Nanobody design against an ester cyclase

The target is an ester cyclase from unclassified Bacteroidota: MLHFWAQSGHRLPCSAGTRDKYLGAASPRHSPPRLMNAPTRTVRAFFEALNDHDADRAAQHVDPAYHGVDATRSALTVSREEARDEIRAGLTAFPDAVFTVEQCVAEPPYVSVYWTMEATHEGSFLNLPTTHRPVSVSGTGLFTVEDKQILHAVHLWSLAGLMRSAGLLPDLLDGSASPLDSTGPGE

The starting nanobody, numbered sequentially along its chain, is: QVQLQESGGGLVQAGGSLRLSCAASGNIDSDYAMGWYRQAPGKERELVAGIYSDGLANYADSVKGRFTISRDNAKNTVYLQMNSLKPEDTAVYYCAVSDNGGLKLLRNIKYWGQGTQVTVSS

Predicted structure:
Amino acid sequence: MLHFWAQSGHRLPCSAGTRDKYLGAASPRHSPPRLMNAPTRTVRAFFEALNDHDADRAAQHVDPAYHGVDATRSALTVSREEARDEIRAGLTAFPDAVFTVEQCVAEPPYVSVYWTMEATHEGSFLNLPTTHRPVSVSGTGLFTVEDKQILHAVHLWSLAGLMRSAGLLPDLLDGSASPLDSTGPGE
Amino acid sequence: QVQLQESGGGLVQAGGSLRLSCAASGNIDSDYAMGWYRQAPGKERELVAGIYSDGLANYADSVKGRFTISRDNAKNTVYLQMNSLKPEDTAVYYCAVSDNGGLKLLRNIKYWGQGTQVTVSS
């Protein structure tokens, strides 16, 4: 079952930049197009602001009437200000977080993004004990962009991946270590 | 491989102006964020100004209204126009490039210039 799912899809990068994150591996399928559509530029600017750890600038790309769904947590965000505050809280918990837009597909006004985040778990997040461990998380976002601002988003991301890399869950696909046996700094 | 070359530094009287340039040799994606850091003796390196893929700029509070960052994508060059210079602006100025937009975190800087000295005499 997992083997079939892992091999069955083709990915269609939209405007993701060329990255050297895979040393000697596969070439990127496409260079970033220079004529990126306006919704894609808004979403890229939003992720750039996240990587600058600037919640206020991220919010400049969010419509005042924003409505967001975090499908992973079944949580709603119903204003730009609430989105900004949630971004600030996340960046506080992961003060070295770096997001990579791995692929995106655009059909304006919609932009779909596959992203990864690398960080160190240094603050309180979801009542999890702070682990001080490196964490790696992947996720997707479906963005609706109007008038150069994000009006709506649906986020789905790997909470189990976060917990596993933080040492709080066993590694279900790679075998046998308990969350505490993988030894990082711990808490 | 990318190399950054700064120019335009020097000695200037307080109240004067300088324009710094940073030309990239090699292939830089026009969507990379570019900026200027400075480091005075005995101080930490600080972000002075950044320009991002959407054309927005960010400035340190100490330089707002006096400094302007701009970029020429055809020449892969970023500029810092520094007006109304003060002795406290004296520092080595470094060009910085990030491929993920993260100019405020030093770990996100992918390429650094060698630095150009700016000295503002009172």
């Amino acid at each position: 079952m997992l083997h079939f799912w892992a091999q069955s899809g083709h990915r269609l990068p939209c405007s993701a930049g060329t990255r050297d994150k895979y040393l000697g591996a596969a070439s990127p399928r496409h260079s970033p197009p220079r004529l990126m559509n306006a919704p894609t530029r808004t979403v890229r600017a939003f992720f750039e602001a996240l990587n600058d750890h600037d919640a206020d600038r991220a919010a400049q790309h969010v419509d005042p009437a924003y409505h967001g769904v975090d499908a992973t947590r079944s949580a709603l965000t119903v204003s730009r200000e609430e989105a900004r505050d949630e971004i600030r809280a996340g960046l506080t918990a992961f003060p070295d977080a770096v997001f990579t837009v791995e692929q995106c597909v655009a059909e304006p006004p919609y932009v779909s993004v596959y992203w990864t985040m690398e960080a160190t778990h240094e603050g309180s997040f979801l009542n999890l004990p702070t682990t001080h461990r490196p964490v790696s998380v992947s996720g997707t976002g479906l963005f609706t962009v109007e008038d150069k601002q994000i009006l709506h988003a649906v986020h789905l991301w790997s909470l189990a991946g976060l917990m596993r890399s933080a040492g709080l869950l066993p590694d279900l696909l790679d075998g046998s270590a308990s969350p505490l046996d993988s030894t990082g700094p711990g808490e | 491989q990318v190399q950054l070359q700064e120019s335009g530094g020097g000695l200037v009287q307080a109240g004067g102006s300088l324009r710094l340039s940073c030309a990239a040799s090699g292939n830089i994606d026009s969507d990379y964020a570019m900026g200027w850091y400075r480091q005075a003796p005995g101080k930490e390196r600080e972000l002075v100004a950044g320009i991002y893929s959407d054309g927005l700029a960010n400035y340190a509070d100490s330089v707002k209204g006096r400094f302007t960052i701009s970029r020429d994508n055809a020449k892969n060059t970023v500029y810092l126009q520094m007006n109304s210079l003060k002795p406290e602006d004296t520092a080595v100025y470094y060009c910085a490039v990030s491929d993920n937009g993260g100019l405020k975190l030093l770990r996100n800087i992918k390429y650094w210039g060698q630095g150009t000295q700016v000295t503002v005499s009172s």

All structures here, and the binding outcomes judged from them, are computed rather than measured.

The first design puts tyrosine in place of Leu56, in the binder's CDR2, and the predicted effect is stronger binding. The leucine only grazes the target's Gln60 and His61, whereas the tyrosine lies against its Arg57. An aromatic ring offers a broad surface to an arginine, which may explain the gain. Elsewhere, binder Asp31 trades its salt bridge to target Arg44 for contact with target Met36. This design becomes the reference, on which further changes are made.

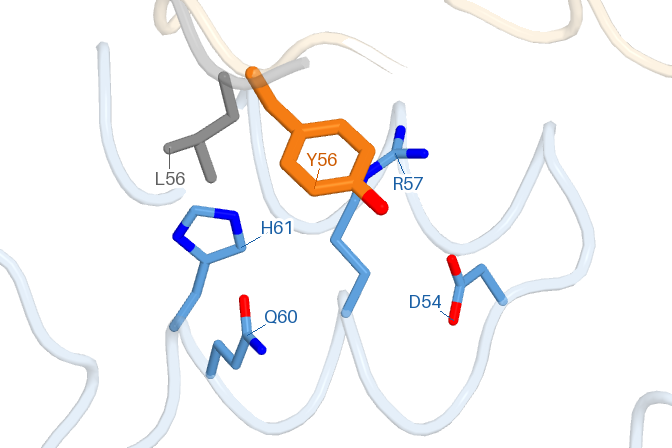
Tyrosine (orange) in place of Leu56 (gray), with target Asp54, Arg57, Gln60 and His61 in blue. In every panel, a dashed line is a polar contact in that particular model; the description keeps to bonds found in a majority of the models.

The mutant with lysine in place of Tyr52, also in CDR2, should bind less avidly than the reference. The tyrosine hydrogen-bonds to target Asp52 and rests against both that residue and Arg57. Lysine makes a salt bridge with the aspartate but gives up the packing. The pose shifts, and binder Ser53 loses a hydrogen bond to target Glu48. Apparently the new charge pair cannot make up for the ring.

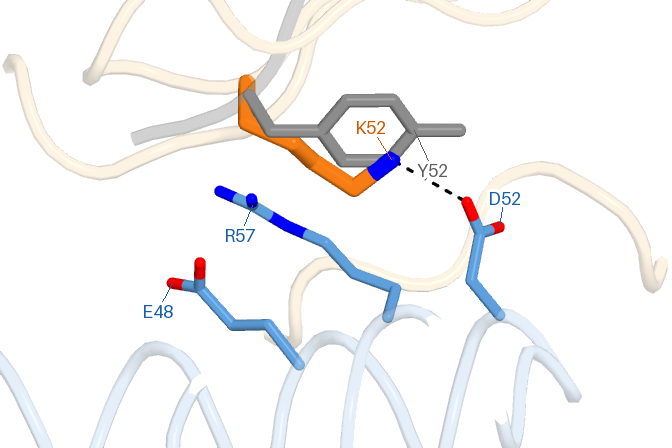
Lysine in place of Tyr52, with target Glu48, Asp52 and Arg57.

With asparagine in place of Gly101, in CDR3, the nanobody is predicted to bind far less tightly than the reference. The glycine brushes target Glu48, Asp52 and Arg57, and the variant cannot be placed on the target with confidence. The loop may need glycine's small size or backbone freedom here.

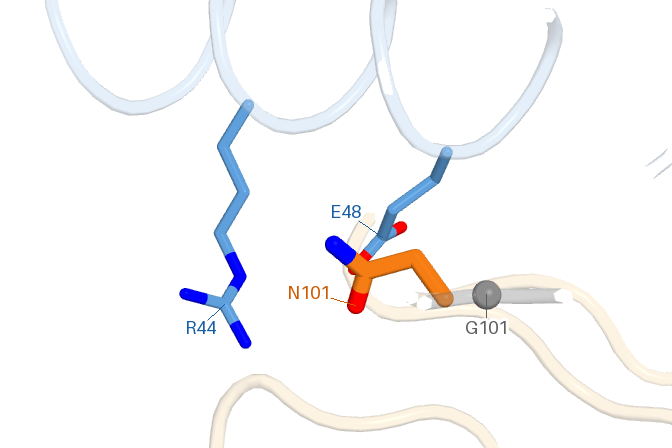
Asparagine in place of Gly101, overlaid on the reference pose, with target Arg44 and Glu48.

CDR2 is altered with asparagine in place of Ser53, and the binder's modelled grip loosens. Both residues hydrogen-bond to target Glu48, and the asparagine adds packing against it, while binder Asp31 loses touch with target Met36. These contacts do not readily explain the decline.

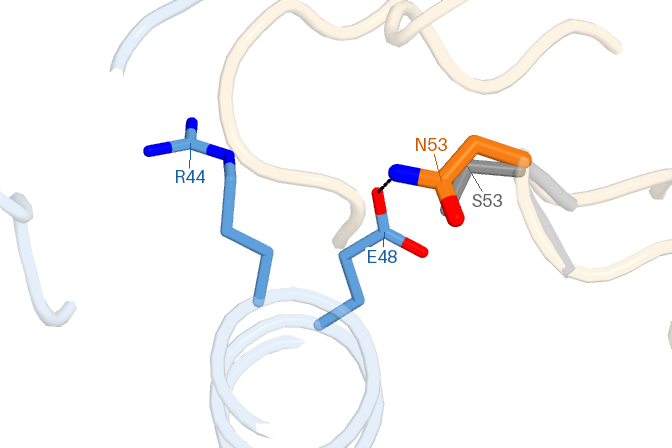
Asparagine in place of Ser53, with target Arg44 and Glu48.

The predicted effect of glutamine in place of Gly102, in CDR3, is much weaker binding. The glycine sits lightly against target Asn51 and Asp52, and with glutamine no reliable binding mode emerges. A long side chain may keep the neighboring backbone from reaching its hydrogen-bond partners.

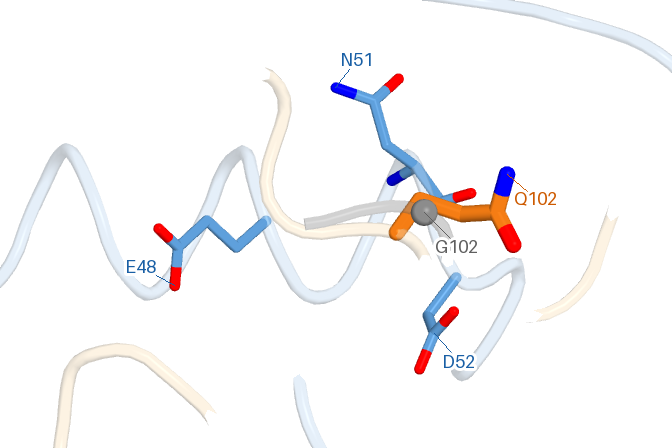
Glutamine in place of Gly102, overlaid on the reference pose, with target Glu48, Asn51 and Asp52.

A design with asparagine in place of Ser30, in CDR1, should bind about as well as the reference. Neither residue makes a lasting contact with the target, which fits the neutral result, and serine stays.

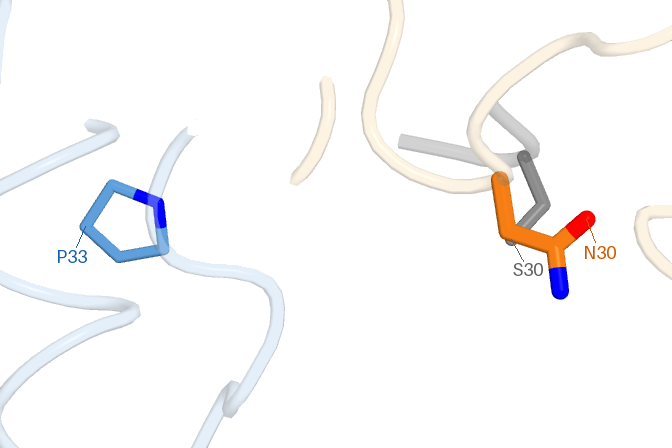
Asparagine in place of Ser30, with target Pro33.

The variant with phenylalanine in place of Tyr52 is expected to bind about as tightly as the reference. Removing the hydroxyl costs the hydrogen bond to target Asp52, but the ring still lies against that residue and Arg57. Binder Asn58 picks up a hydrogen bond to the same aspartate, and binder Asp31 swaps target Met36 for its earlier salt bridge with Arg44. The ring thus seems to matter more than the hydroxyl. The reference keeps tyrosine.

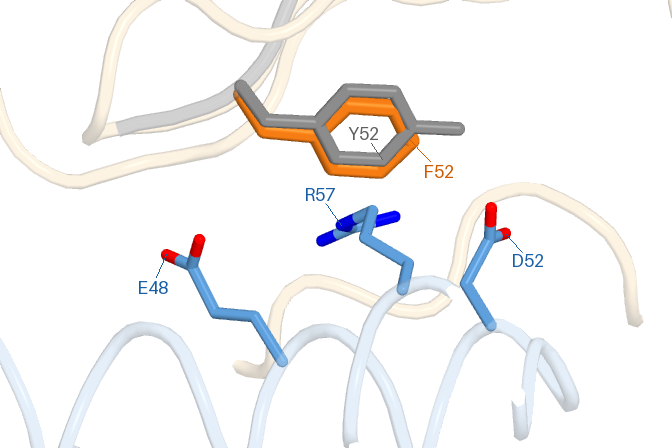
Phenylalanine in place of Tyr52, with target Glu48, Asp52 and Arg57.

The binder is given aspartate in place of Tyr52, and its predicted grip loosens greatly. The pose shifts, and the new side chain leaves target Asp52 and Arg57 to touch Ala45 and hydrogen-bond to His61. CDR3 also loses packing against target Asn51 and His53. Losing the ring probably hurts, as may bringing a negative charge toward the target's Glu48 and Asp52.

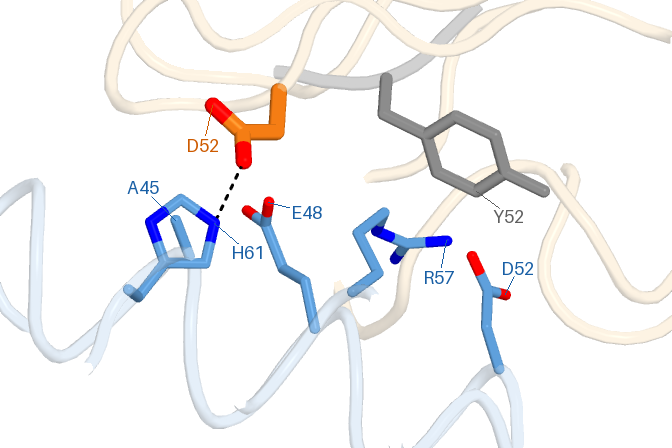
Aspartate in place of Tyr52, with target Ala45, Glu48, Asp52, Arg57 and His61.

Aspartate in place of Tyr32, in CDR1, is predicted to strengthen binding. The tyrosine hardly reaches target Arg44, whereas the aspartate forms a salt bridge with it. Binder Asp29 now pairs with that arginine too, and Ser53 settles against it, though Asp31 loses contact with target Met36. Surrounding the positive charge with carboxylates plausibly accounts for the gain. The new reference carries Asp32 along with Tyr56.

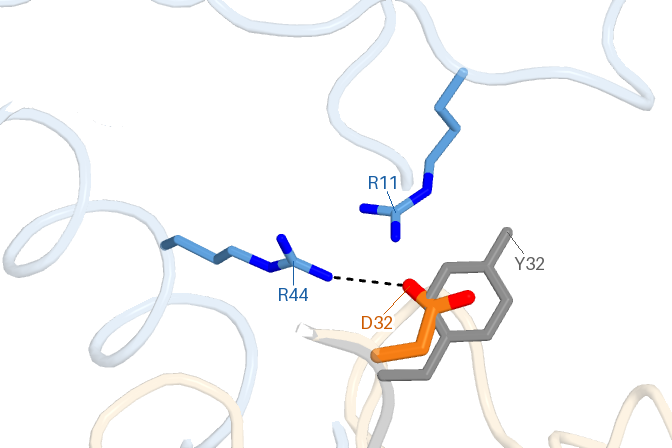
Aspartate in place of Tyr32, with target Arg11 and Arg44.

The mutant with tyrosine in place of Leu103, in CDR3, should bind far less avidly than this reference. The leucine hydrogen-bonds to target Asp52 through its backbone, and the mutant finds no convincing position on the target. Tyrosine could in principle make the same bond, so the leucine side chain may help shape the loop.

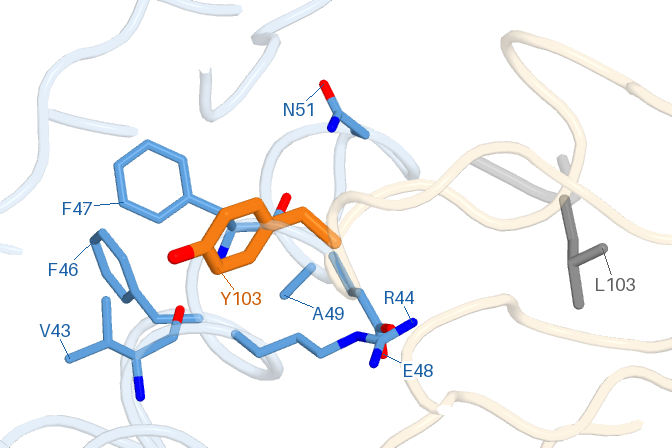
Tyrosine in place of Leu103, overlaid on the reference pose, with target residues including Phe47, Glu48 and Asn51.

With alanine in place of Gly102, the nanobody is predicted to bind much less tightly than the reference. Where glycine only skims target Asn51 and Asp52, alanine presses against Asn51, and binder Asn100 loses its own packing there. Even a methyl group appears to disturb this stretch of CDR3.

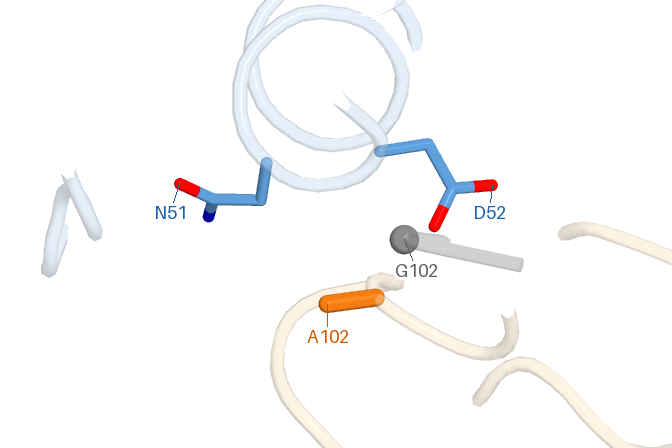
Alanine in place of Gly102, with target Asn51 and Asp52.

CDR3 is altered with proline in place of Arg107, and the computed grip becomes far looser. The arginine lies along target Asp96 and Val98, forming a salt bridge with the aspartate and a hydrogen bond to its backbone. The variant has no trustworthy pose. Proline can supply neither polar interaction, and its rigid ring may also distort the loop.

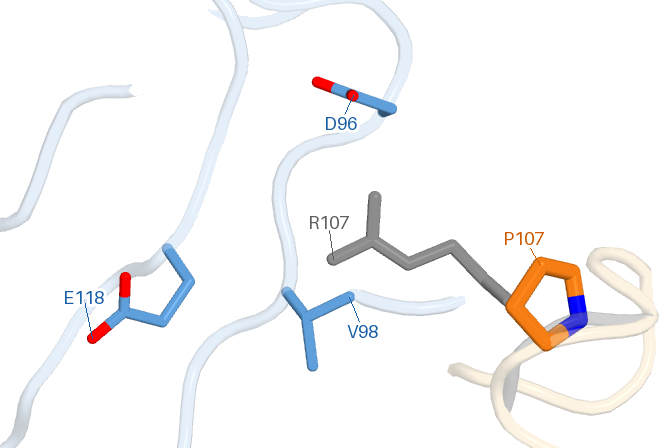
Proline in place of Arg107, overlaid on the reference pose, with target Asp96, Val98 and Glu118.

The expected effect of asparagine in place of Gly102 is far weaker binding. The glycine's light contact with target Asn51 and Asp52 gives way to an uncertain placement of the whole binder. Since glutamine, alanine and asparagine all fare badly, the position probably lacks room for a side chain or needs a backbone conformation that favors glycine.

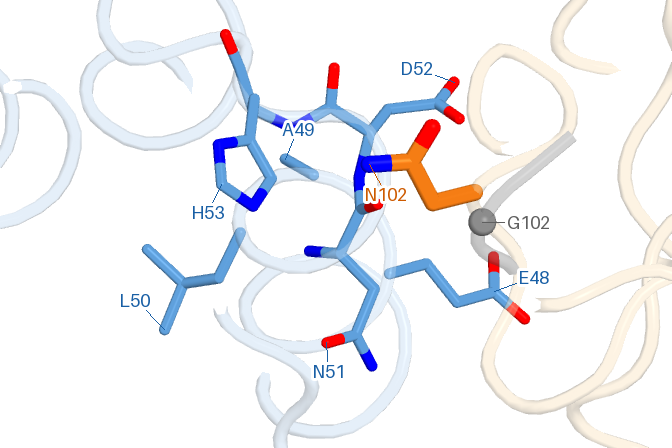
Asparagine in place of Gly102, overlaid on the reference pose, with target Glu48 through His53.

A design with arginine in place of Asn100, in CDR3, should bind much as the reference does. The backbone hydrogen bond to target Asn51 survives, while the packing moves from Asn51 to Val98. The main chain seems to do the important work here, and the change is not carried forward.

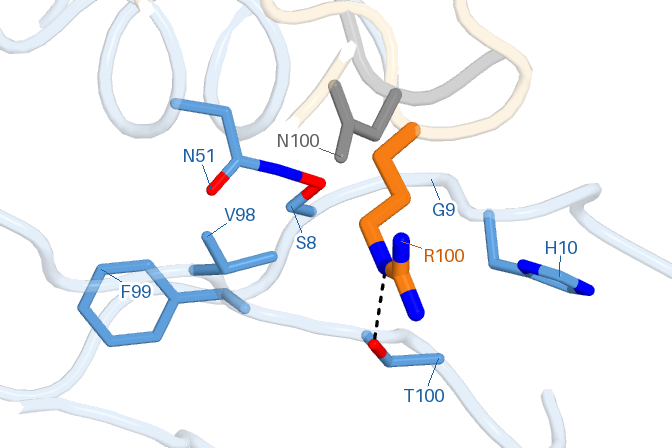
Arginine in place of Asn100, with target residues including Asn51, Val98 and Phe99.

The variant with proline in place of Ala33, in CDR1, is predicted to bind more tightly than the reference. Alanine has no consistent contact with the target, but the proline rests against target Glu48 in a shifted pose. Its ring adds contact surface and may also steady the backbone beside binder Asp32. Pro33 joins Asp32 and Tyr56 in the reference.

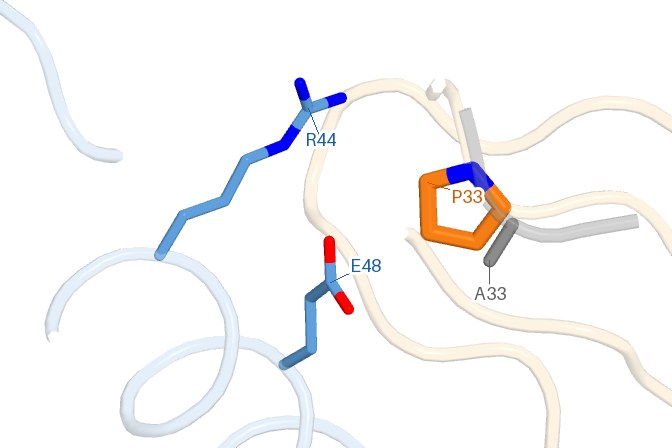
Proline in place of Ala33, with target Arg44 and Glu48.

The binder receives lysine in place of Leu103, and its expected grip slackens sharply. The leucine's backbone bonds to target Asp52, but the lysine variant is too uncertainly placed for its contacts to be read. Together with the tyrosine result, this suggests a need for a nonpolar side chain of about leucine's size.

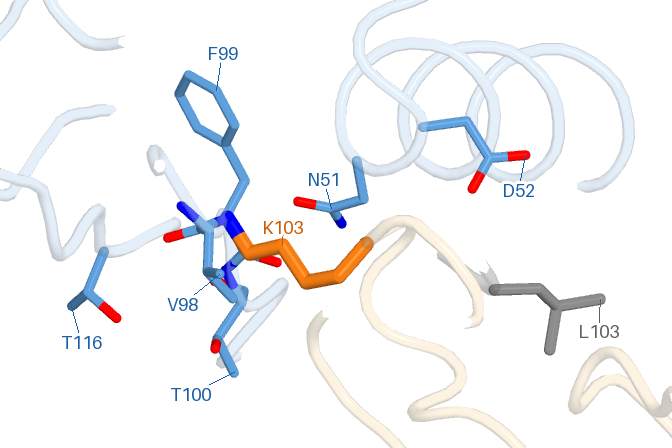
Lysine in place of Leu103, overlaid on the reference pose, with target residues including Asn51, Asp52 and Val98.

Asparagine in place of the binder's Pro33 is predicted to weaken binding greatly. A hydrogen bond to target Glu48 replaces the proline's packing, and the pose shifts. Binder Asp31 and Asp99 gain backbone hydrogen bonds to target Arg44, but Ser53 loses its contact with that arginine and its hydrogen bonds to Glu48. Dislodging the serine seems to cost more than the new bonds return.

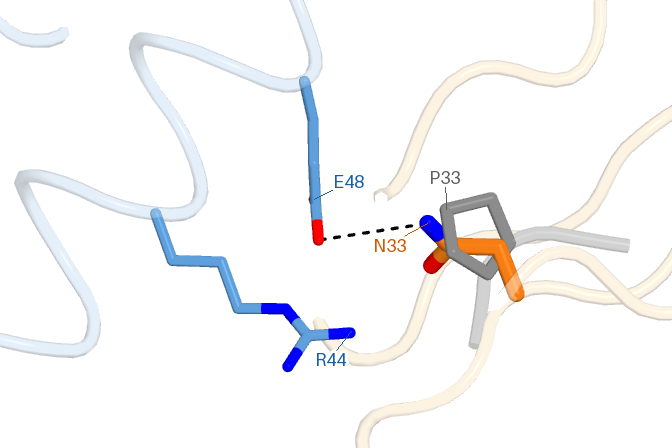
Asparagine in place of Pro33, with target Arg44 and Glu48.

The best design overall carries Asp32, Pro33 and Tyr56, and is predicted to bind far better than the starting nanobody, with a confidently modelled interface: QVQLQESGGGLVQAGGSLRLSCAASGNIDSDDPMGWYRQAPGKERELVAGIYSDGYANYADSVKGRFTISRDNAKNTVYLQMNSLKPEDTAVYYCAVSDNGGLKLLRNIKYWGQGTQVTVSS

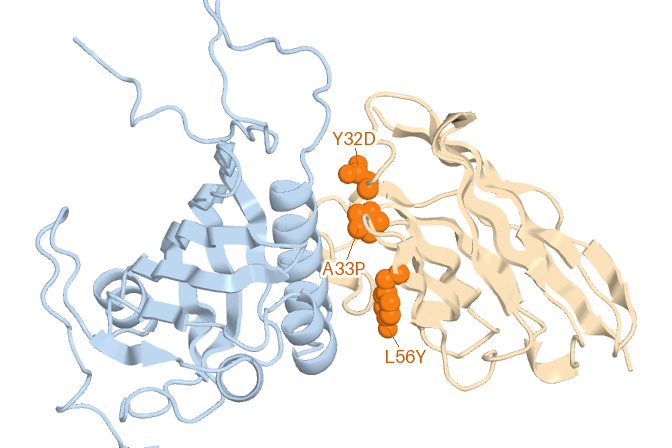
The final complex, with the target pale blue, the binder pale orange and the side chains changed from the start as orange spheres.

The predictions favor a binder that meets target Arg44 with acidic side chains at CDR1 positions 29 and 32, and target Glu48 with proline at 33 and a small, hydrogen-bonding serine at 53. They favor aromatic rings at binder positions 52 and 56 against target Arg57, with either tyrosine or phenylalanine at 52 also covering target Asp52. In CDR3 they favor keeping Gly101, Gly102 and Leu103, in a loop whose backbone bonds to target Asn51 and Asp52, along with Arg107 to pair with target Asp96. Binder positions 30 and 100 tolerate the changes tried. The changes to avoid are a charged residue at 52, asparagine at 33 or 53, side chains on those glycines, tyrosine or lysine at 103, and proline at 107.